Designing a nanobody against a bacterial cupin domain

The target, an (S)-ureidoglycine aminohydrolase cupin domain-containing protein from Microbacteriaceae: MTAVEGLDPVVALAVDVPLDAVQVDDVLDGEPATGTVVLGEFDGREYGVWEITPGAMSDVENDEFFVVVAGAGSVEFLDDEVVVHLVPGSVMTLSAGARTIWTVTQTLRKVWMAT

The starting binder, a 126-residue nanobody: QVQLVESGGGPVEAGGSLRLSCAASGRDLDDLTMAWFRQAPGKEREFLSVLLPDIPRPSIADSVKGRFTMSRDPAKITVYLQMNGLKPEDTAVYYCAAMPPGVLVRYKDPNRYDDWGQGTQVTVSS

Folding the sequences together gives this model.
Amino acid sequence: MTAVEGLDPVVALAVDVPLDAVQVDDVLDGEPATGTVVLGEFDGREYGVWEITPGAMSDVENDEFFVVVAGAGSVEFLDDEVVVHLVPGSVMTLSAGARTIWTVTQTLRKVWMAT
Amino acid sequence: QVQLVESGGGPVEAGGSLRLSCAASGRDLDDLTMAWFRQAPGKEREFLSVLLPDIPRPSIADSVKGRFTMSRDPAKITVYLQMNGLKPEDTAVYYCAAMPPGVLVRYKDPNRYDDWGQGTQVTVSS
Repeated sequence: MTAVEGLDPVVALAVDVPLDAVQVDDVLDGEPATGTVVLGEFDGREYGVWEITPGAMSDVENDEFFVVVAGAGSVEFLDDEVVVHLVPGSVMTLSAGARTIWTVTQTLRKVWMAT
Repeated sequence: QVQLVESGGGPVEAGGSLRLSCAASGRDLDDLTMAWFRQAPGKEREFLSVLLPDIPRPSIADSVKGRFTMSRDPAKITVYLQMNGLKPEDTAVYYCAAMPPGVLVRYKDPNRYDDWGQGTQVTVSS
């Protein structure tokens, strides 16, 4: 690969992520909205950007790896009975089937890859 | 590193209500994870409820869900446990506890809490 080809990165914070209101049955507080944009695939695994606005929502997760690039919030893992606080730079994985509650205080954006 | 004092316990008839208070000595509680536990004679401490600083909703133990709730006052120096529909099996010493901020919060584990109040006795008669 030449230096010019393949050297055009996406700026994760500049990606336009269209947002939809979280389904009413999944809202626990506020009026959170979420969205995702698939940016591409690497080795057959999709990767992209996900965003959520302030509020609280319940979710059931898929297998993924992610890095938080903006915002602040926490994720409660109901089956493990723990809360993880997230800040820009947080890196972790999610397991398929995990039951979670996201509580977001500042619009949070993560870069994710399906695993 | 924070001193906690519970109050509001006492005798109560079954079906009654009590509100317990936990006051911090010399500081507010707004950056601490605050929890209520109870301990009946001969039993281990039982988790009841928790409030994290950035989560406005308490997490409530299944055994008391619907009857107990937890709140923090606007001045952020006191947390409360509201107990409704009290039963004789709720008889115990009730403790408040505080845990410092952290990335991972295992809120049901009493060993994760650094600061504890002295406890207040709740006795529910039939």

Residues are numbered sequentially along each chain, not by an antibody scheme. The site centers on a target strand running from E81 to H85. The binder's CDR3 pairs with it through backbone hydrogen bonds, while CDR2 reaches target L28, V83, H85 and T103. Every structure and outcome here comes from prediction, and no affinity is measured. All mutations are in the binder, and each mutant is built on and compared with the running best, initially the starting design.

1. Y107G may render the binder far less potent at binding the target. This CDR3 tyrosine hydrogen-bonds to target E76 and lies against E76, E81, V82 and V83. Glycine only grazes E81, and the binder's I55 also slips off target V83. Removing the side chain apparently empties an important part of the interface, and the mutation is dropped.

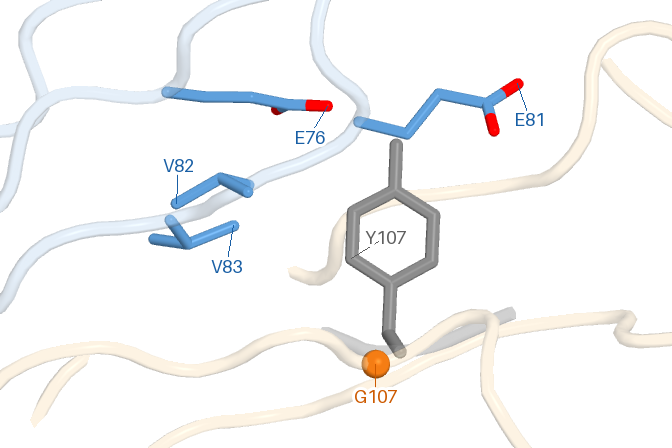
Y107G beside target E76, E81, V82 and V83, with the old side chain in gray, the new in orange and target residues in blue. The close-ups each come from a single predicted structure, whose polar contacts are dashed; the text goes by what most predictions agree on, which may be fewer bonds.

2. Predicted binding of the target after I55F deteriorates sharply. In CDR2, isoleucine rests on target V83 and T103, whereas the phenylalanine mutant cannot be placed on the target with confidence. The ring may be too bulky for this spot, though there are no reliable contacts to check. I55 stays.

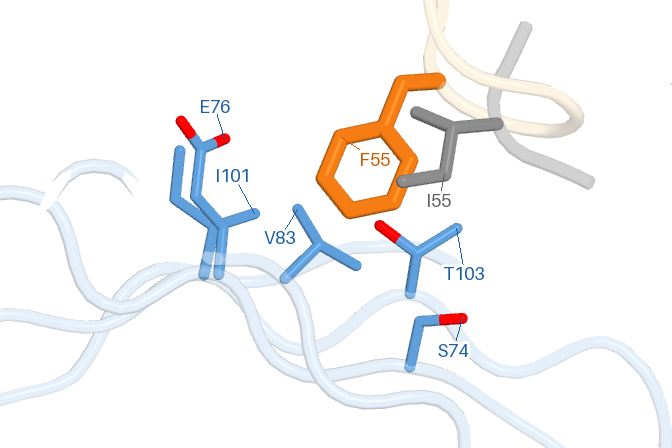
I55F with target S74, E76, V83, I101 and T103.

3. The D54Y mutant's affinity is estimated to be close to that of the running best. The CDR2 aspartate's hydrogen bond to target H85 disappears, and tyrosine merely brushes target T103 and T105. Elsewhere, binder L104 picks up target V84. The hydrogen bond seems dispensable, but with no gain the mutation is not kept.

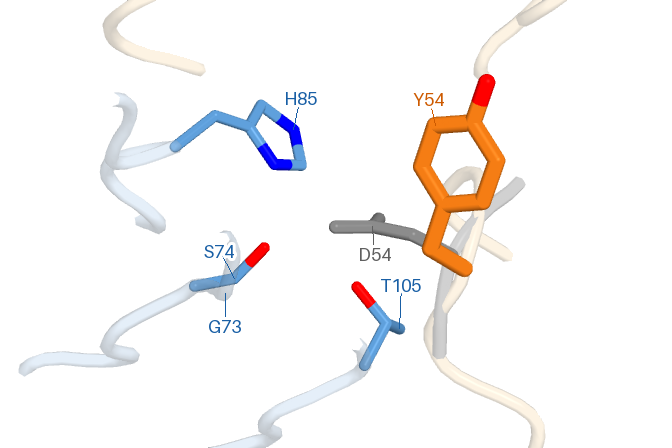
D54Y near target G73, S74, H85 and T105.

4. There is reason to expect that L104V makes binding stronger. The CDR3 leucine sits against target V82, while valine makes only light contact with V82, V83 and V84. Next door, binder V103 gains a backbone hydrogen bond to target H85. Valine's branched side chain favors an extended backbone, which may help CDR3 pair with the strand. This mutant becomes the running best.

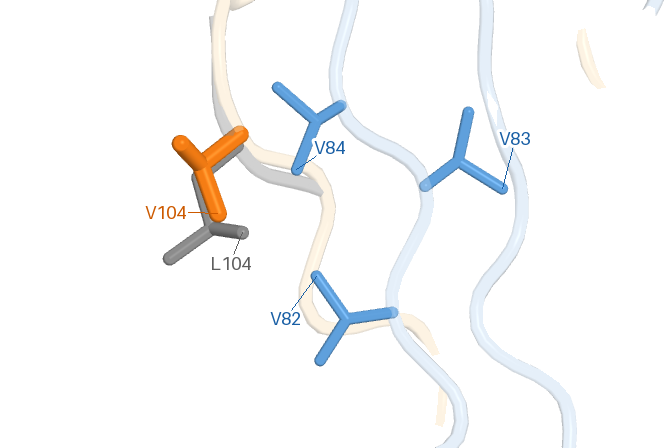
L104V alongside target V82, V83 and V84.

5. By the model's reckoning, V105I is about as good a binder as the running best. Both residues make the same backbone-to-backbone hydrogen bond with target V83. This CDR3 position appears to work through its main chain, so an extra methyl group adds little. V105 remains.

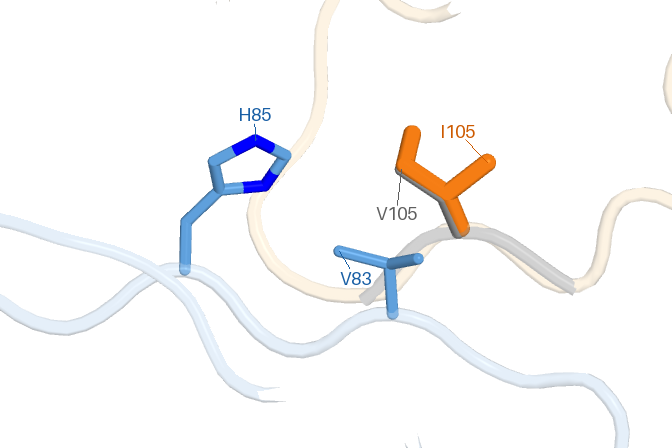
V105I with target V83 and H85.

6. Model output for I55F+V105I: severely impaired binding. I105 preserves the backbone pairing with target V83, and F55 contacts target S74 as well as V83 and T103. Binder P56 also reaches target D29 and A56. However, binder D54 and G102 lose their hydrogen bonds to target H85, and R57 loses its bond to target T103. Given mutants 2 and 5, the likely cause is F55, whose ring may push its neighbors out of position. Neither mutation is kept.

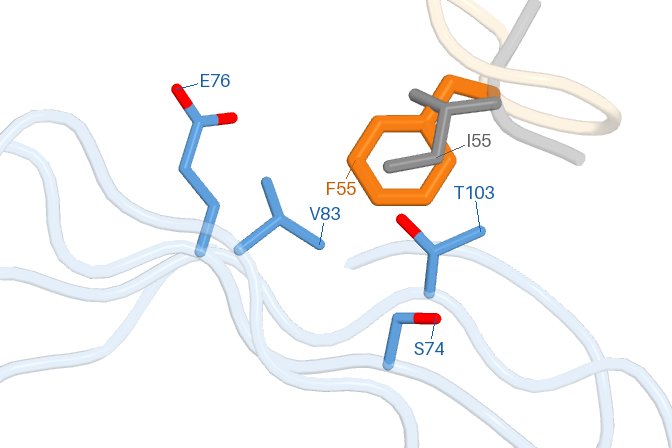
I55F, from the double mutant, with target S74, E76, V83 and T103.

7. Y107E may leave the binder much less potent than the running best. Tyrosine's hydrogen bond and broad packing give way to a complex with no dependable predicted arrangement. A carboxylate near target E76 and E81 would plausibly be repelled, and it cannot cover the target's valines as a ring does. The mutation is discarded.

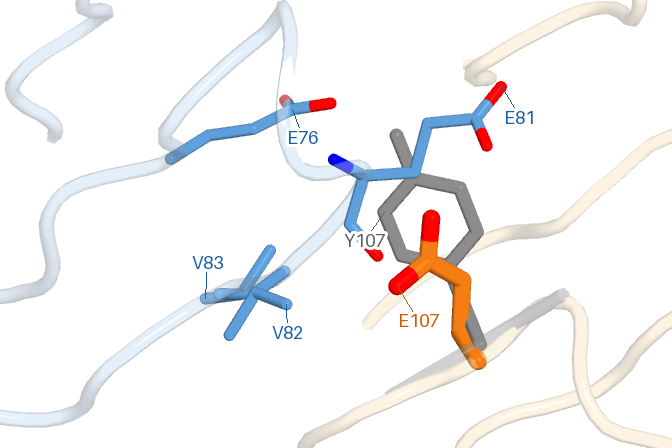
Y107E laid onto the earlier design's pose, with target E76, E81, V82 and V83.

8. Modelled binding after Y107F deteriorates, though less steeply than with glycine or glutamate. Phenylalanine still lies against target E81, V82 and V83, but loses both the hydrogen bond and the packing with E76. Since only the hydroxyl is removed, the comparison suggests that ring and hydroxyl each contribute. Tyrosine stays.

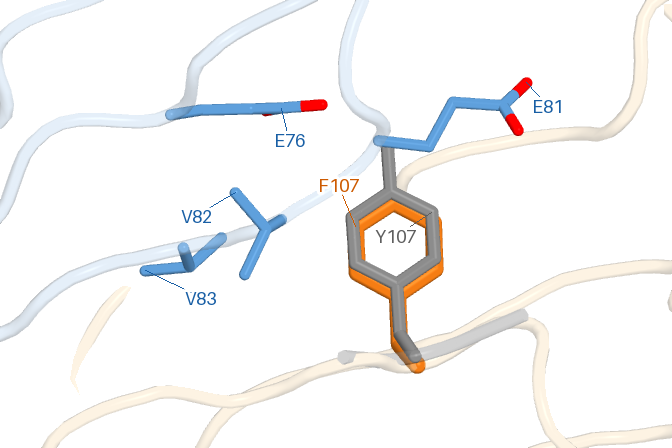
Y107F against target E76, E81, V82 and V83.

9. The affinity of R57F+G102A is estimated to be higher than that of the running best. In CDR2, arginine touches target L28 and hydrogen-bonds to target T103. Phenylalanine gives up that bond but spreads across the nonpolar target residues L28, A56 and I101, and binder P56 now meets target D29. In CDR3, alanine retains glycine's backbone hydrogen bond to target H85. Better packing or a stiffer loop could be responsible, and this mutant cannot separate them. Both mutations are carried forward.

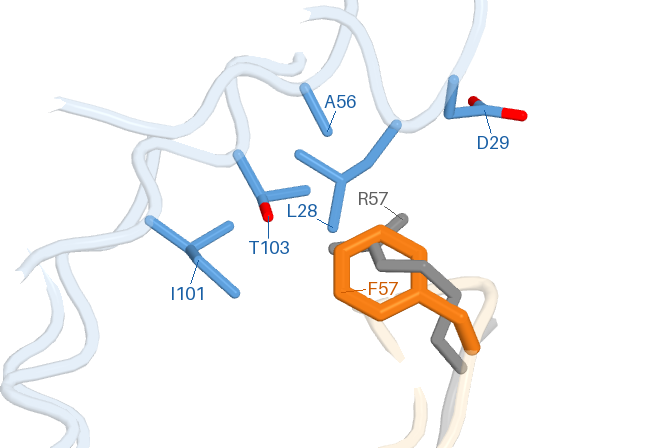
R57F, from the double mutant, among target L28, D29, A56, I101 and T103.

10. We can expect K108A to make binding stronger. The CDR3 lysine forms a salt bridge with target E81, and alanine gives this up while staying in contact. Binder Y107 gains a backbone-to-backbone hydrogen bond with E81, and F57 adds contact with target D29. The smaller residue may let the strand pairing extend, which could be worth more than the charge pair. This is the new running best.

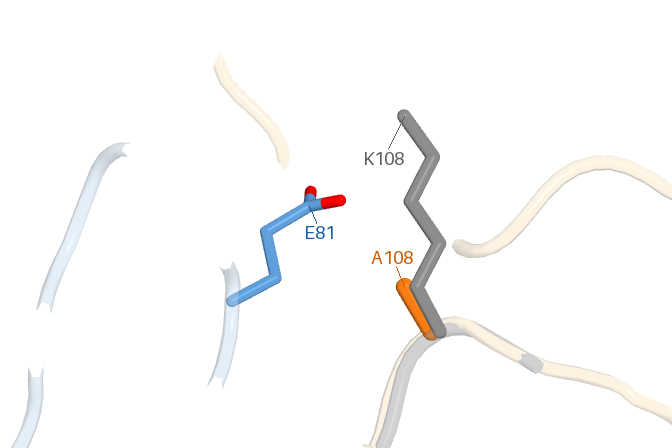
K108A next to target E81.

11. By the model's reckoning, D54T binds about as well as the running best. Threonine loses the hydrogen bond to target H85 and only skims H85 and T103. As with tyrosine here, the loss seems to cost little. D54 is retained.

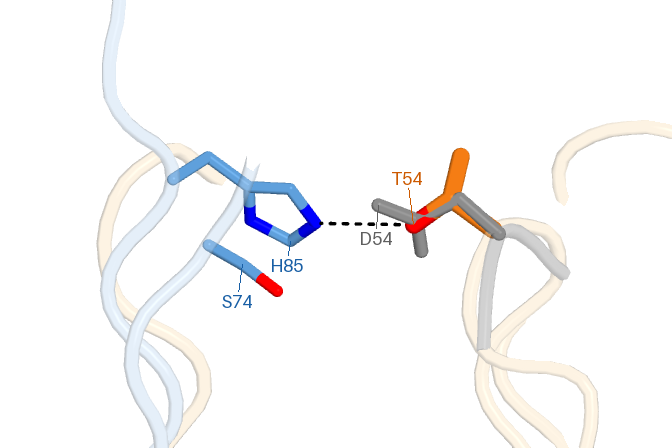
D54T near target S74 and H85.

12. Model output for Y107K: greatly impaired binding. Lysine forms a salt bridge with target E76 and keeps the backbone bond to E81, but no longer lies against E76 or V82. Binder I55 leaves target V83, F57 leaves target I101, and A102 loses its bond to target H85. A complementary charge seems a poor substitute for the ring's shape, and the mutation is rejected.

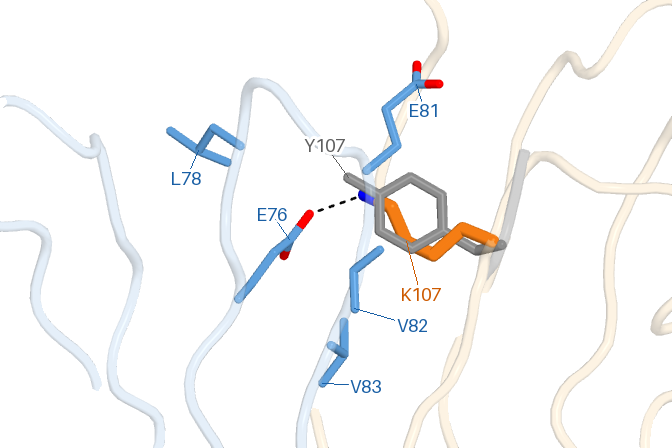
Y107K with target E76, L78, E81, V82 and V83.

13. Y107D may make the binder far less potent at binding the target. As with glutamate, the prediction settles on no trustworthy complex. Aspartate is probably too short to replace tyrosine's packing, and it brings negative charge toward target E76 and E81. Y107 remains.

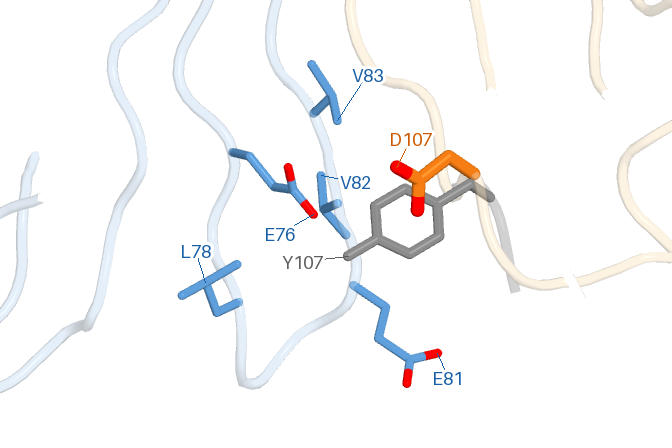
Y107D with target E76, L78, E81, V82 and V83.

14. Computed binding after V103L+V105F deteriorates. Both CDR3 positions keep their backbone pairing, with target H85 and V83 respectively, and F105 adds packing on V83. Yet position 103 loses its additional bond to H85, and binder D54 and A102 also let go of that histidine. Larger side chains may disturb this end of the pairing, but neither mutation is tested alone. Both are dropped.

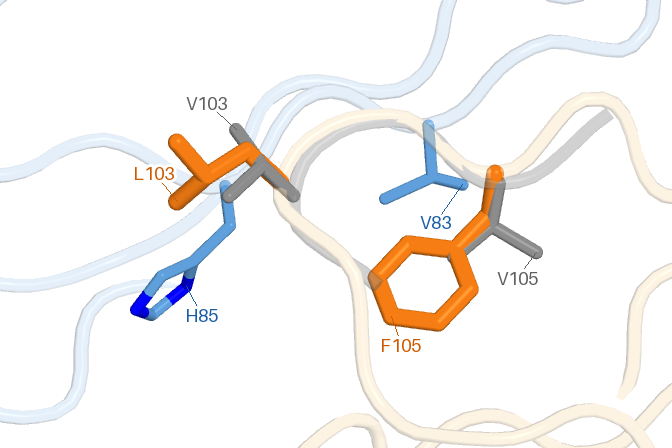
V105F and V103L beside target V83 and H85.

15. The affinity of P56D+Y107L is estimated to be far below that of the running best. In CDR2, proline rests on target D29, whereas aspartate, a like charge, finds no lasting contact. Leucine holds on to target E81 and V83 but loses E76 and V82. Binder D54, I55 and F57 shed contacts too. The other substitutions at 107 make Y107L a suspect, although P56D may share the blame. Neither is kept.

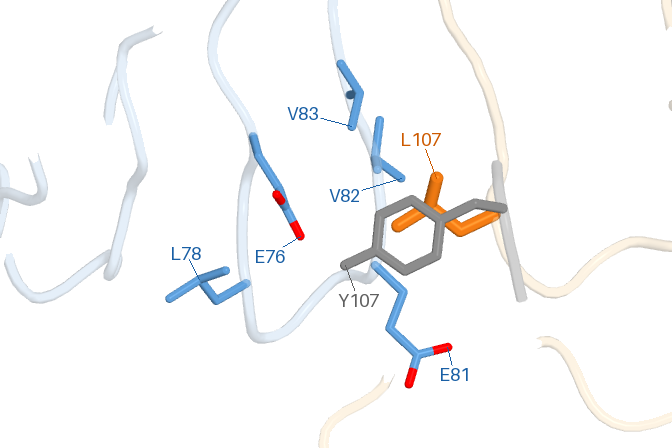
Y107L, from the double mutant, with target E76, L78, E81, V82 and V83.

16. There is reason to expect that A102L makes binding neither stronger nor weaker. Leucine makes the same backbone hydrogen bond to target H85 as alanine and adds no packing. The side chain probably points clear of the target, and A102 stays.

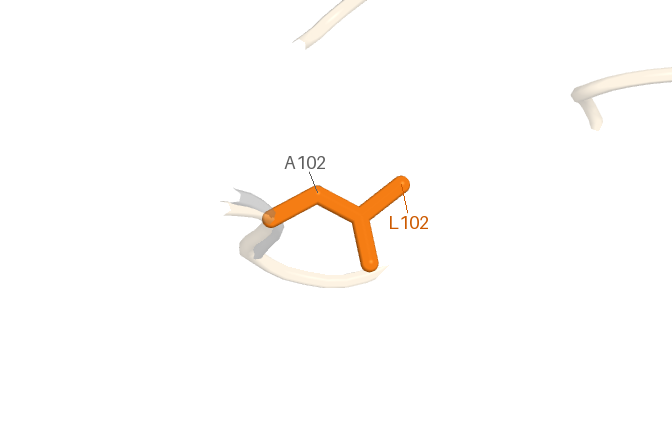
A102L, with no target residue close enough to be drawn.

17. By the model's reckoning, F57R is about as good a binder as the running best. The restored arginine keeps target L28 and regains the hydrogen bond to target T103, while giving up target D29, A56 and I101. Binder P56 also leaves D29. Polar and nonpolar solutions seem comparable here, which cautions against crediting the gain in mutant 9 to phenylalanine alone. F57 is retained.

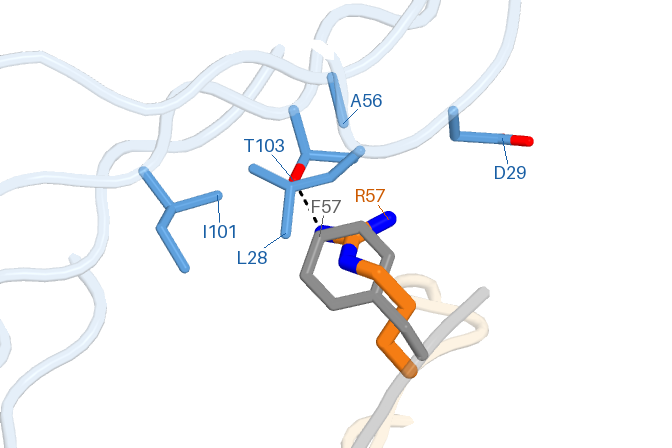
F57R among target L28, D29, A56, I101 and T103.

18. Model output for D54N: essentially unaltered binding. Asparagine loses the hydrogen bond to target H85 and just grazes target T103. Binder A102 and V103 each lose a backbone bond to H85, and F57 leaves target D29. The contacts do not explain why these losses cost so little. D54 stays.

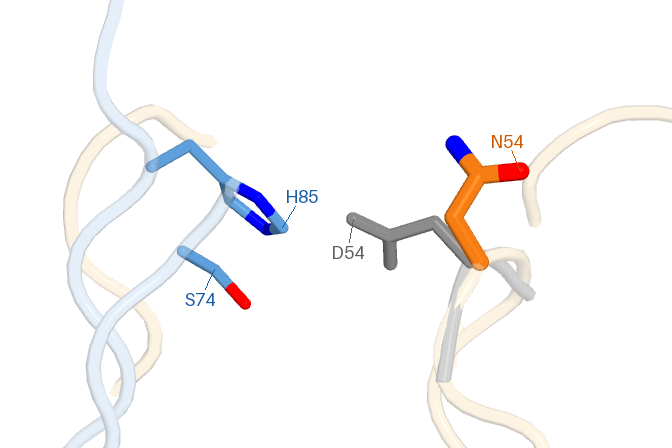
D54N near target S74 and H85.

The best design overall is mutant 10, which carries R57F+G102A+L104V+K108A. It is predicted to bind far better than the starting design, and its interface is modelled with confidence.

Its sequence: QVQLVESGGGPVEAGGSLRLSCAASGRDLDDLTMAWFRQAPGKEREFLSVLLPDIPFPSIADSVKGRFTMSRDPAKITVYLQMNGLKPEDTAVYYCAAMPPAVVVRYADPNRYDDWGQGTQVTVSS

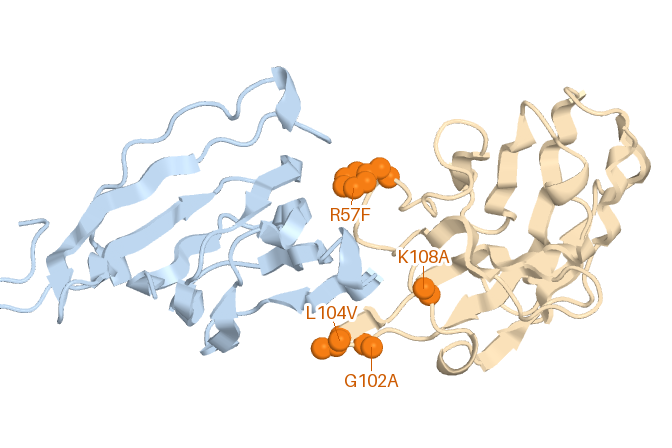
The final complex, with the target in pale blue, the binder in pale orange and side chains that differ from the start as orange spheres.

What does this target want? The predictions favor, above all, tyrosine at binder position 107, with its ring against target E81, V82 and V83 and its hydroxyl bonded to E76. Phenylalanine is a partial substitute, while glycine and charged residues of either sign carry large predicted penalties.

They also favor a CDR3 that pairs its backbone with the target's E81 to H85 strand, through binder positions 102, 103, 105 and 107. Compact side chains suit this stretch: valine over leucine at 104, and alanine over lysine at 108, even at the price of a salt bridge. Position 102 accepts alanine or leucine, and 105 valine or isoleucine, but enlarging 103 and 105 together to leucine and phenylalanine is disfavored.

In CDR2, the predictions favor isoleucine over phenylalanine at 55, against target V83 and T103. Position 57 can meet target L28 with either phenylalanine or arginine, and 54 tolerates every replacement tried. Binder L52 on target V83 and S59, hydrogen-bonded to target E76, also belong to the final interface but are untested. Above all else, avoid stripping the ring from 107 or forcing one into 55.